Editing a nanobody against a SUF system NifU family protein

The target was the SUF system NifU family Fe-S cluster assembly protein from Deinococcus.

Target sequence, possibly a single domain: MLPESLAREIIASHQQRPRNVGPQPQAAHAERANPGCGDQVEVWAGQDGERLKLSFSGKGCAISQASASLMTVLLSGKTPQEAQVLAGQFRAMVLGEAAPAPELGDLAALSGVSRLLSRRRCALLAWDALEDALQQA

Starting nanobody, numbered sequentially along the chain: QVQLVESGGGLVQPGRSLRLSCAASGYTFGIIITAWYRQAPGKQRELVASISSSGSTYYADSVKGRFTISRDNGKNTVYLQMNSLKPEDTAVYYCNVNLAPYWGQGTQVTVSS

Here is the predicted structure of the unmutated complex.
Amino acid sequence: MLPESLAREIIASHQQRPRNVGPQPQAAHAERANPGCGDQVEVWAGQDGERLKLSFSGKGCAISQASASLMTVLLSGKTPQEAQVLAGQFRAMVLGEAAPAPELGDLAALSGVSRLLSRRRCALLAWDALEDALQQA
Amino acid sequence: QVQLVESGGGLVQPGRSLRLSCAASGYTFGIIITAWYRQAPGKQRELVASISSSGSTYYADSVKGRFTISRDNGKNTVYLQMNSLKPEDTAVYYCNVNLAPYWGQGTQVTVSS
């Protein structure tokens, strides 16, 4: 379990200074929104060879924006197959079905969202958008 | 499989410094959260310091201002710089990756006159 203060600092960093922001021309992309809370995330799934180059844009709560930012950092440089494995591990953590795998790195800061259904939705929003984008590619 | 090896412990006088090292195989420290724990005889293992993949840090109150955790991704190594050591810092020190269930042998730090 991460110390609460470290988890908050990770989330705040990615919410306040998001990584990999902005559209990618000609990349597969998809948008998801969370009804009732105003969260919106769009994800671009670009590629450099067989490896992903992810970016996003959006607005909403700290959890949805930090999750999107962290996702782009972790999965950029991975193949789509590697990304699918990591996404499965992240979903299992968020749903409370498994402890955070070490390979998730700073995404472990989001492990506490499993306690509240609304926070689970926020954490998964960008990952659902990524899945949609990868199905178009 | 992960293998974690701690080193750098020893016997030192109060007020002196030591630098502990943690080397790992099977993980890349640049993408995982790494932490130092310590366990004194008869006590529970306690978290001392953590460093995130982005470089954010945590310190237990008992060591804040005296200990510094750092990472060298080129060497795949995490360090604990321990300054102004006190007898209360005497313990076996362990490094661990976040939530991994395996612990190494640790490195003994003894602070006494």

All structures and effects on binding described here were computed, and none was tested by experiment.

The first design put glycine in place of Ser54 in the binder's CDR2 loop. The serine had hydrogen bonded to target Asp106 through both backbone and side chain. The edit improved predicted binding over the starting nanobody and was kept. Gly54 retained the backbone bond, which suggested that the hydroxyl was dispensable and that glycine's flexibility might suit the loop.

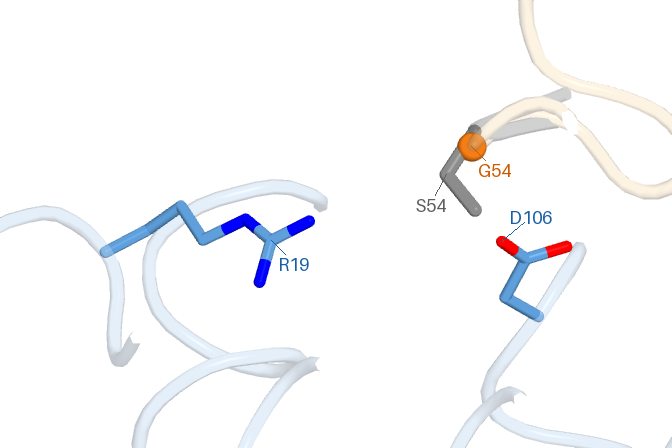
Glycine in place of binder Ser54 near target Arg19 and Asp106, with the old side chain in gray, the new residue in orange and target residues in blue. These views use one predicted model apiece and draw its polar contacts as dashes; the discussion ignores those that don't recur across predictions.

The next design put asparagine in place of binder Ser52, a CDR2 residue that rested against Ile10 on a target helix. With this edit, predicted binding fell sharply, and the serine stayed. The nanobody could not be placed reliably on the target, perhaps because the larger side chain lacked room.

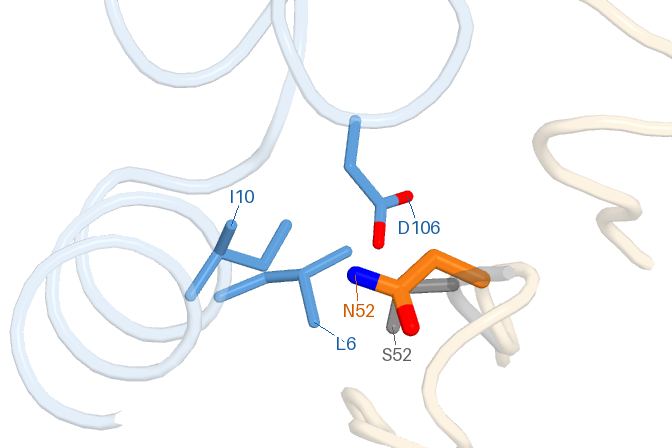
Asparagine in place of binder Ser52, overlaid on the earlier pose beside target Leu6, Ile10 and Asp106.

Two CDR2 edits then came together: aspartate in place of Ser56, which touched target Glu9, and valine in place of Tyr58, which touched target Pro3. The outcome was a predicted gain in binding, and both were carried forward. Asp56 lay against target Ile10 and hydrogen bonded to Ser13, despite the nearby negative charges of target Glu9 and Asp106. Val58 settled against target Ser5, Leu6 and Glu9. Binder Ser52 gained contact with target Leu6 and a hydrogen bond to Asp106, while binder Ile33 lost target Gly105. CDR2 seemed to fit the helix more closely, though neither edit could be credited alone.

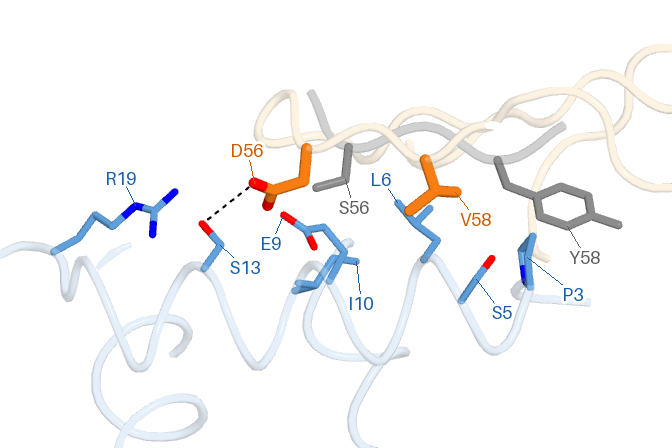
Aspartate and valine in place of binder Ser56 and Tyr58, with target Pro3, Ser5, Leu6, Glu9, Ile10 and Ser13.

Another pair put valine in place of Ile33 in CDR1 and serine in place of Asp56 in CDR2. The isoleucine had touched target Leu2, and the aspartate target Ile10 and Ser13. The computed outlook for binding was much poorer than for the best design so far, and neither edit was kept. Val33 had no lasting contact, and Ser56 only grazed target Leu6 and Ile10. Either loss could have contributed.

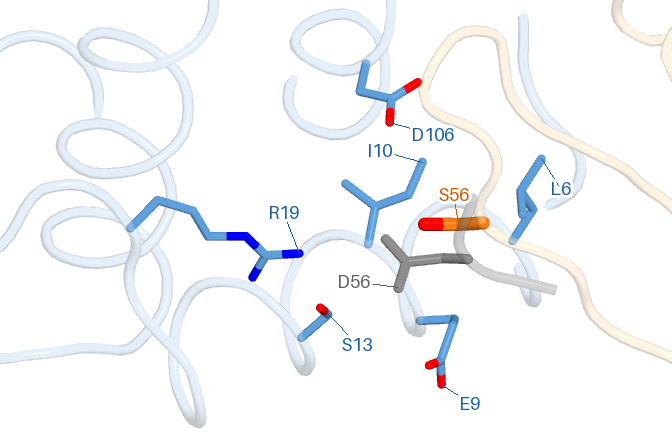
Serine in place of binder Asp56, with target Leu6, Glu9, Ile10, Ser13 and Asp106.

Arginine in place of binder Asp56 reversed the charge of the residue that bonded to target Ser13 near Glu9 and Asp106. This edit weakened predicted binding and was dropped. Arg56 lay against target Glu9 and Ser13 without a salt bridge or the hydrogen bond. Binder Ile33 regained target Gly105, and binder Ser53 bonded to the backbone of target Asp106. The short aspartate's fit apparently mattered more than complementary charge.

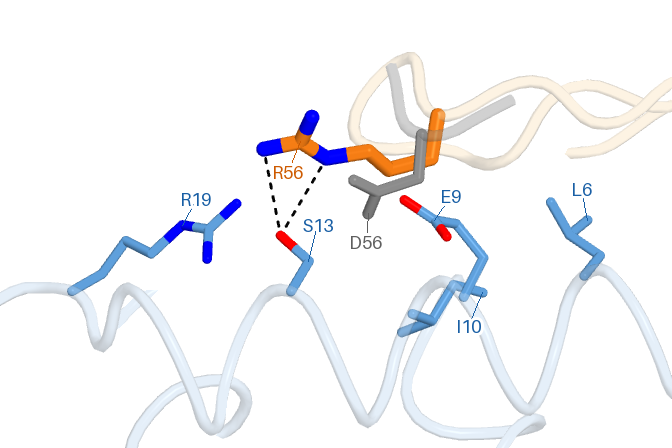
Arginine in place of binder Asp56, with target Glu9, Ile10, Ser13 and Arg19.

Tryptophan was then tried in place of binder Ser52, which by now touched target Leu6 and Ile10 and bonded to Asp106. Modeled binding fell steeply, so the edit was discarded. Trp52 spread across target Leu6, Glu9, Ile10 and Ser13, and the nanobody shifted. Binder Asp56 gained a salt bridge to target Arg19, and binder Leu99 reached target Leu6. However, binder Ile33 and Leu47 lost target Leu2 and Pro3, respectively, and binder positions 52 and 54 lost their bonds to target Asp106. The bulky ring probably made its contacts by displacing more valuable ones.

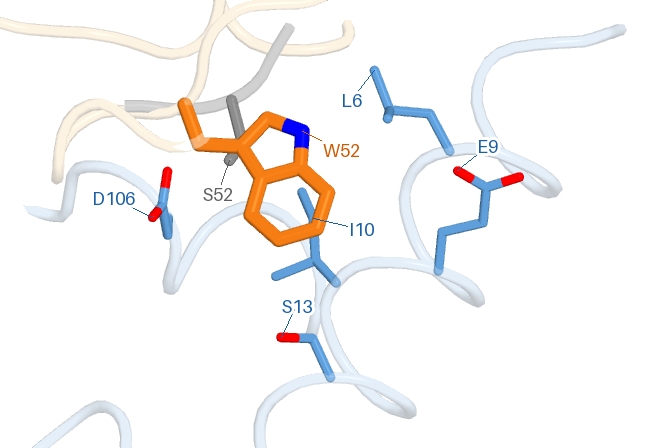
Tryptophan in place of binder Ser52, with target Leu6, Glu9, Ile10, Ser13 and Asp106.

The following design put asparagine in place of binder Ser52 and glutamate in place of binder Asp56, replacing hydrogen bond partners of target Asp106 and Ser13. The outcome was a large predicted loss of binding, and both edits were dropped. No dependable arrangement of the complex emerged. Given its earlier result, asparagine may have been enough to cause this, leaving glutamate's effect unknown.

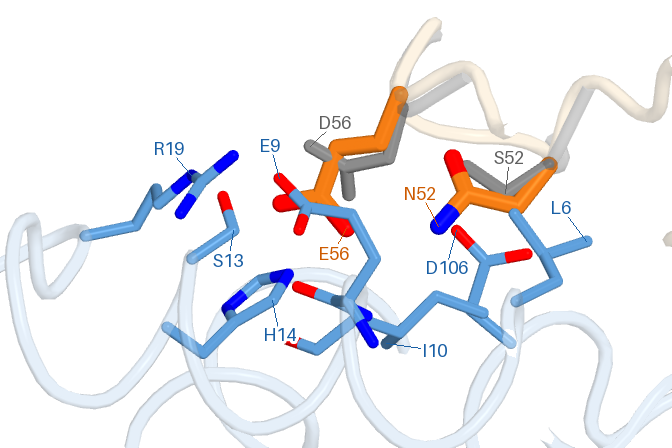
Asparagine and glutamate in place of binder Ser52 and Asp56, overlaid on the earlier pose near target Leu6, Glu9, Ile10, Ser13 and Asp106.

Asparagine in place of binder Ser52 was next tried alone in the best design so far, where the serine met target Leu6, Ile10 and Asp106. The predicted outlook for binding was strongly negative, and serine was retained. The binding position was again uncertain, so binder Asp56 and Val58 had apparently not made room for the amide.

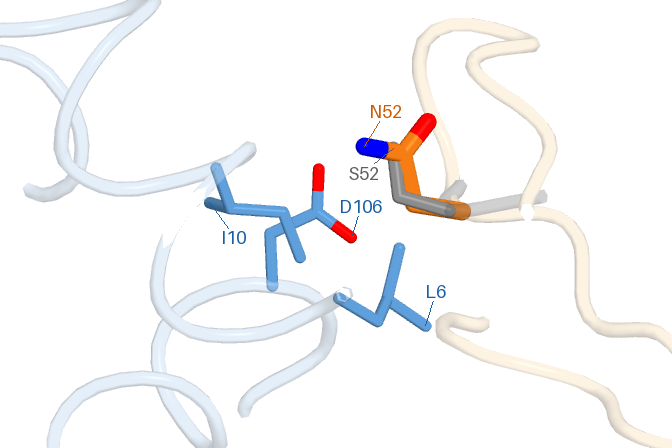
Asparagine in place of binder Ser52, with target Leu6, Ile10 and Asp106.

In CDR1, threonine went in place of Ile33, which leaned on target Leu2. The edit greatly impaired predicted binding and was not kept. Thr33 still touched that leucine, so the contacts alone did not explain the loss. Together with the earlier valine design, it hinted that the site needed isoleucine's full hydrophobic bulk.

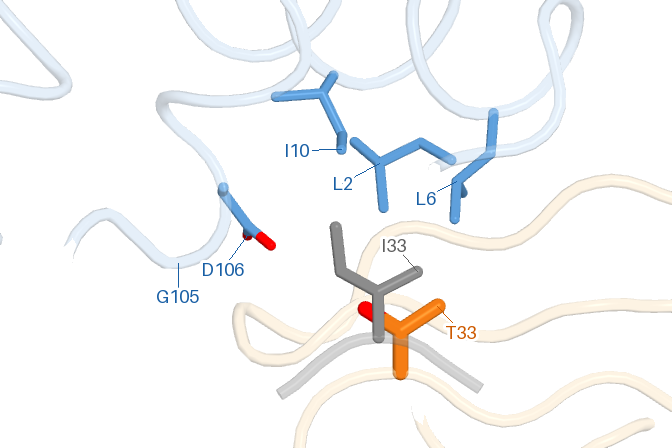
Threonine in place of binder Ile33, with target Leu2, Leu6, Gly105 and Asp106.

Lysine in place of binder Ser52 brought a long, positive side chain to the position touching target Leu6, Ile10 and Asp106. With lysine there, expected binding fell far, and the edit was rejected. The complex had no trustworthy geometry. Crowding a charge against hydrophobic residues plausibly outweighed any attraction to the target's aspartate.

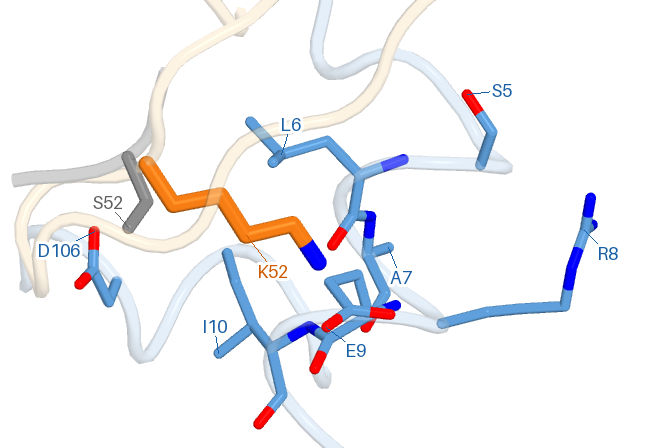
Lysine in place of binder Ser52, overlaid on the earlier pose beside target Ser5 through Ile10 and Asp106.

Valine in place of binder Ser52 offered those same target neighbors a compact hydrophobic group. The result was a heavy loss of predicted binding, and serine remained. There was no reliable pose to inspect, but valine is branched and lacks a hydroxyl, so it may have crowded the site while giving up the bond to target Asp106.

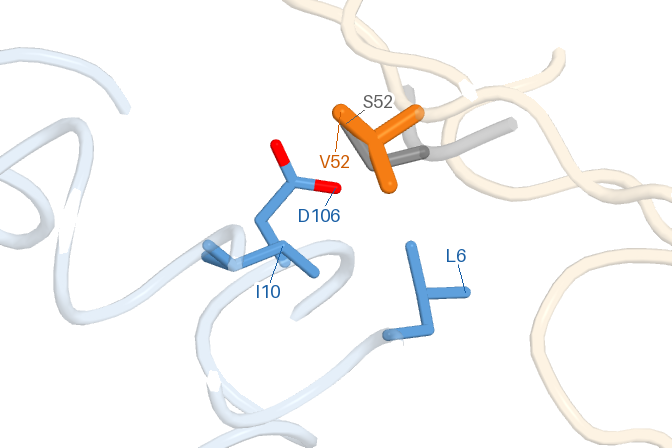
Valine in place of binder Ser52, with target Leu6, Ile10 and Asp106.

In CDR3, one design put isoleucine in place of Asn98, which had no consistent target contact, and methionine in place of Leu99, which brushed target Met1 and Pro100. Its computed binding prospects were much worse, and both edits were set aside. Ile98 reached target Leu2 and Pro3, and Met99 rested on target Pro100. These added contacts did not explain the loss or show which edit caused it.

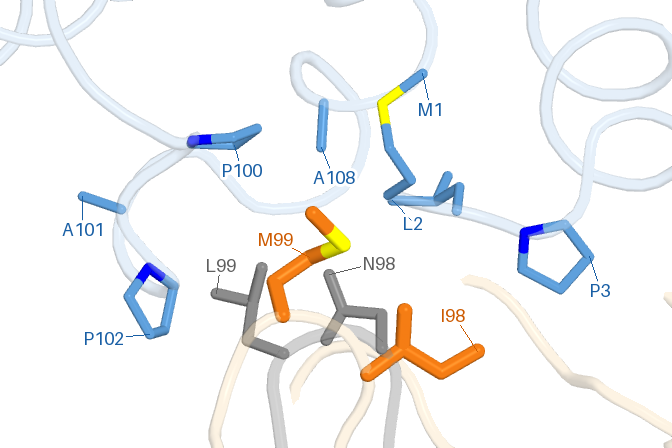
Isoleucine and methionine in place of binder Asn98 and Leu99, with target Met1, Leu2, Pro3, Pro100 and Pro102.

Back in CDR2, threonine in place of Ser50 accompanied arginine in place of Ser52. Ser50 had lightly touched target Pro3 and Leu6, while Ser52 met target Leu6, Ile10 and Asp106. The pair severely weakened predicted binding and was dropped. The nanobody found no convincing placement. Arginine fitted the pattern of poorly tolerated larger residues at position 52, but threonine's share could not be separated.

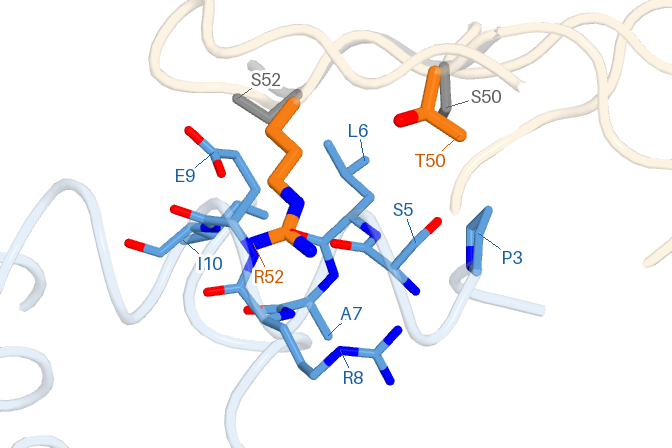
Threonine and arginine in place of binder Ser50 and Ser52, overlaid on the earlier pose near target Pro3 and Ser5 through Ile10.

Isoleucine in place of binder Val58 added one carbon to the side chain lying against target Ser5, Leu6 and Glu9. With this edit, predicted binding fell, and valine stayed. Ile58 touched the same residues, so the contacts gave no explanation, although valine may already have filled the available space.

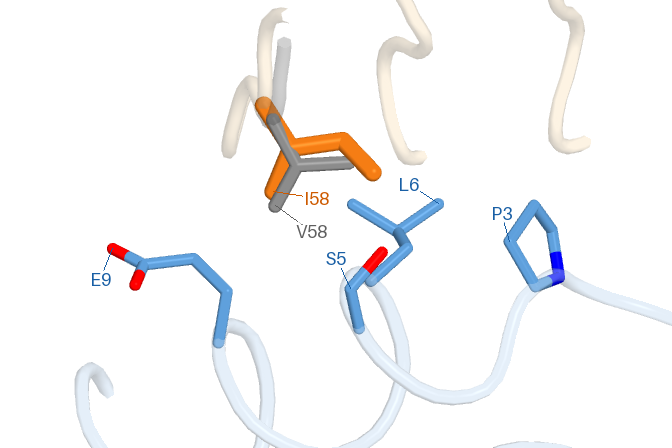
Isoleucine in place of binder Val58, with target Pro3, Ser5, Leu6 and Glu9.

The next design combined lysine in place of binder Gly54, whose backbone bonded to target Asp106, with leucine in place of Val97, a CDR3 residue without stable target contact. The outcome was a large drop in modeled binding, and neither edit was retained. The pose was too uncertain to interpret. Lysine might have strained CDR2, or leucine might have disturbed the base of CDR3.

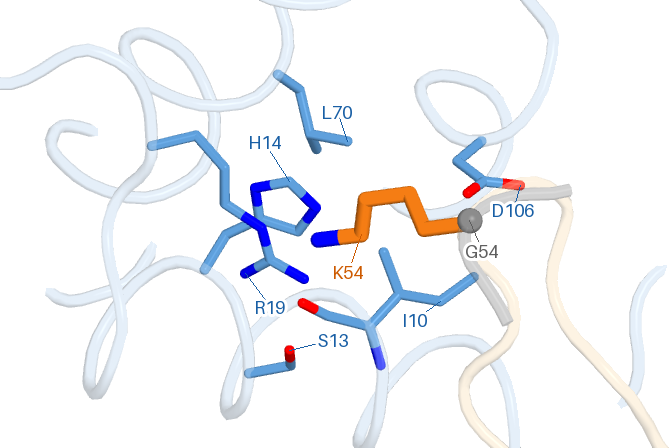
Lysine in place of binder Gly54, overlaid on the earlier pose near target Ile10, Ser13, His14, Arg19 and Asp106.

Tryptophan in place of binder Asp56 replaced the side chain that touched target Ile10 and bonded to Ser13. The binding forecast was far worse, and aspartate was kept. No well-defined complex was predicted. As with arginine, a large residue seemed a poor substitute for a short hydrogen bond acceptor beside this helix.

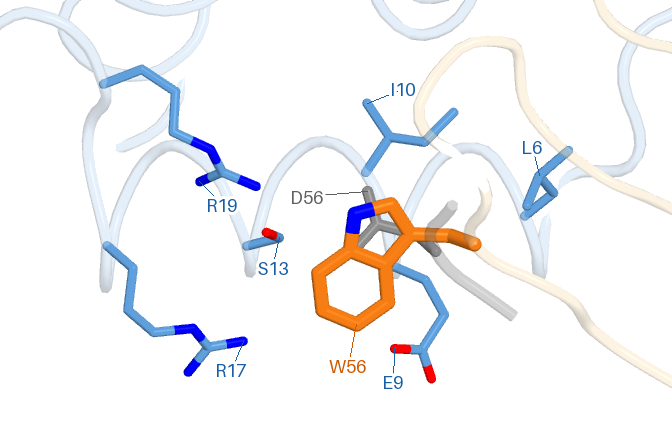
Tryptophan in place of binder Asp56, with target Glu9, Ile10, Ser13, Arg17 and Arg19.

Proline was then put in place of binder Asn98, which had no lasting hold on the target. This edit strongly boosted predicted binding and became part of the best design so far. Pro98 nestled against target Leu2 and Pro3, and its backbone hydrogen bonded to that of target Met1. In CDR1, Phe29 gained target Pro102 and Glu103, and Ile33 regained target Gly105. Ile98 had also touched target Leu2 and Pro3 in a design that fared badly, albeit alongside Met99. The benefit may therefore have come from proline's rigid ring setting the loop's shape, and from the backbone bond, more than from those contacts alone.

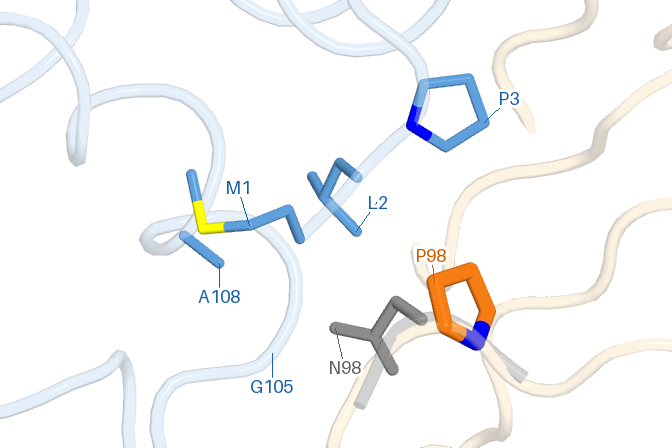
Proline in place of binder Asn98, with target Met1, Leu2, Pro3, Gly105 and Ala108.

Isoleucine went in place of Ser53 in CDR2, where the serine bonded to target Asp106 through both backbone and side chain. Predicted binding stayed about level, and the edit was not adopted. Ile53 kept the backbone bond and lay against target Gly105 and Asp106, while binder Asp56 picked up target Ile10 again. Binder Phe29 lost target Pro102 and Glu103, and binder Ile33 lost target Gly105. The gains and losses appeared to cancel.

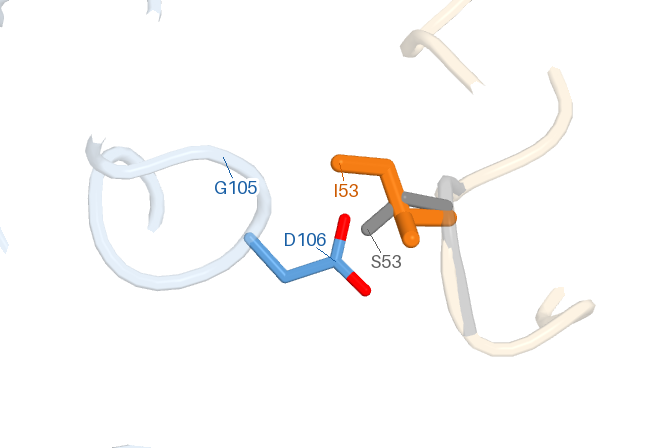
Isoleucine in place of binder Ser53, with target Gly105 and Asp106.

The best design overall carried Gly54, Asp56, Val58 and Pro98. It was predicted to bind far better than the starting nanobody, with a confidently modeled interface.

Final sequence: QVQLVESGGGLVQPGRSLRLSCAASGYTFGIIITAWYRQAPGKQRELVASISSGGDTVYADSVKGRFTISRDNGKNTVYLQMNSLKPEDTAVYYCNVPLAPYWGQGTQVTVSS

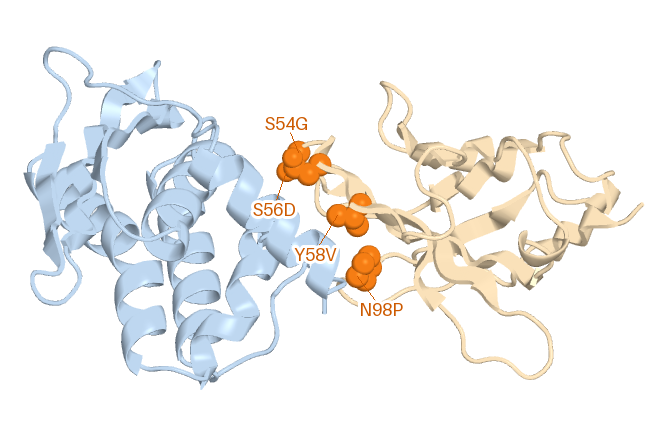
The whole final complex, with the target in pale blue, the binder in pale orange and the side chains that differ from the start as orange spheres.

The predictions favored a binder with small CDR2 residues fitted against the target's first helix and Asp106. Binder Ser52 looked the most demanding, since every replacement tried was larger and fared far worse, whether polar, charged or hydrophobic. Binder positions 53 and 54 held target Asp106 through their backbones, with serine or isoleucine acceptable at 53 and glycine preferred at 54. Aspartate at binder position 56 supplied a hydrogen bond to target Ser13, and valine at 58 covered target Ser5, Leu6 and Glu9.

Around that center, the predictions favored hydrophobic contact with the target's N-terminus and its stretch from Pro102 to Ala108. This came from binder Phe29, Ile33, framework Leu47, Leu99 and especially the rigid Pro98. They argued against enlarging binder positions 52 or 58, putting a smaller, polar residue at 33, or placing a bulky one at 56, even when its charge looked complementary.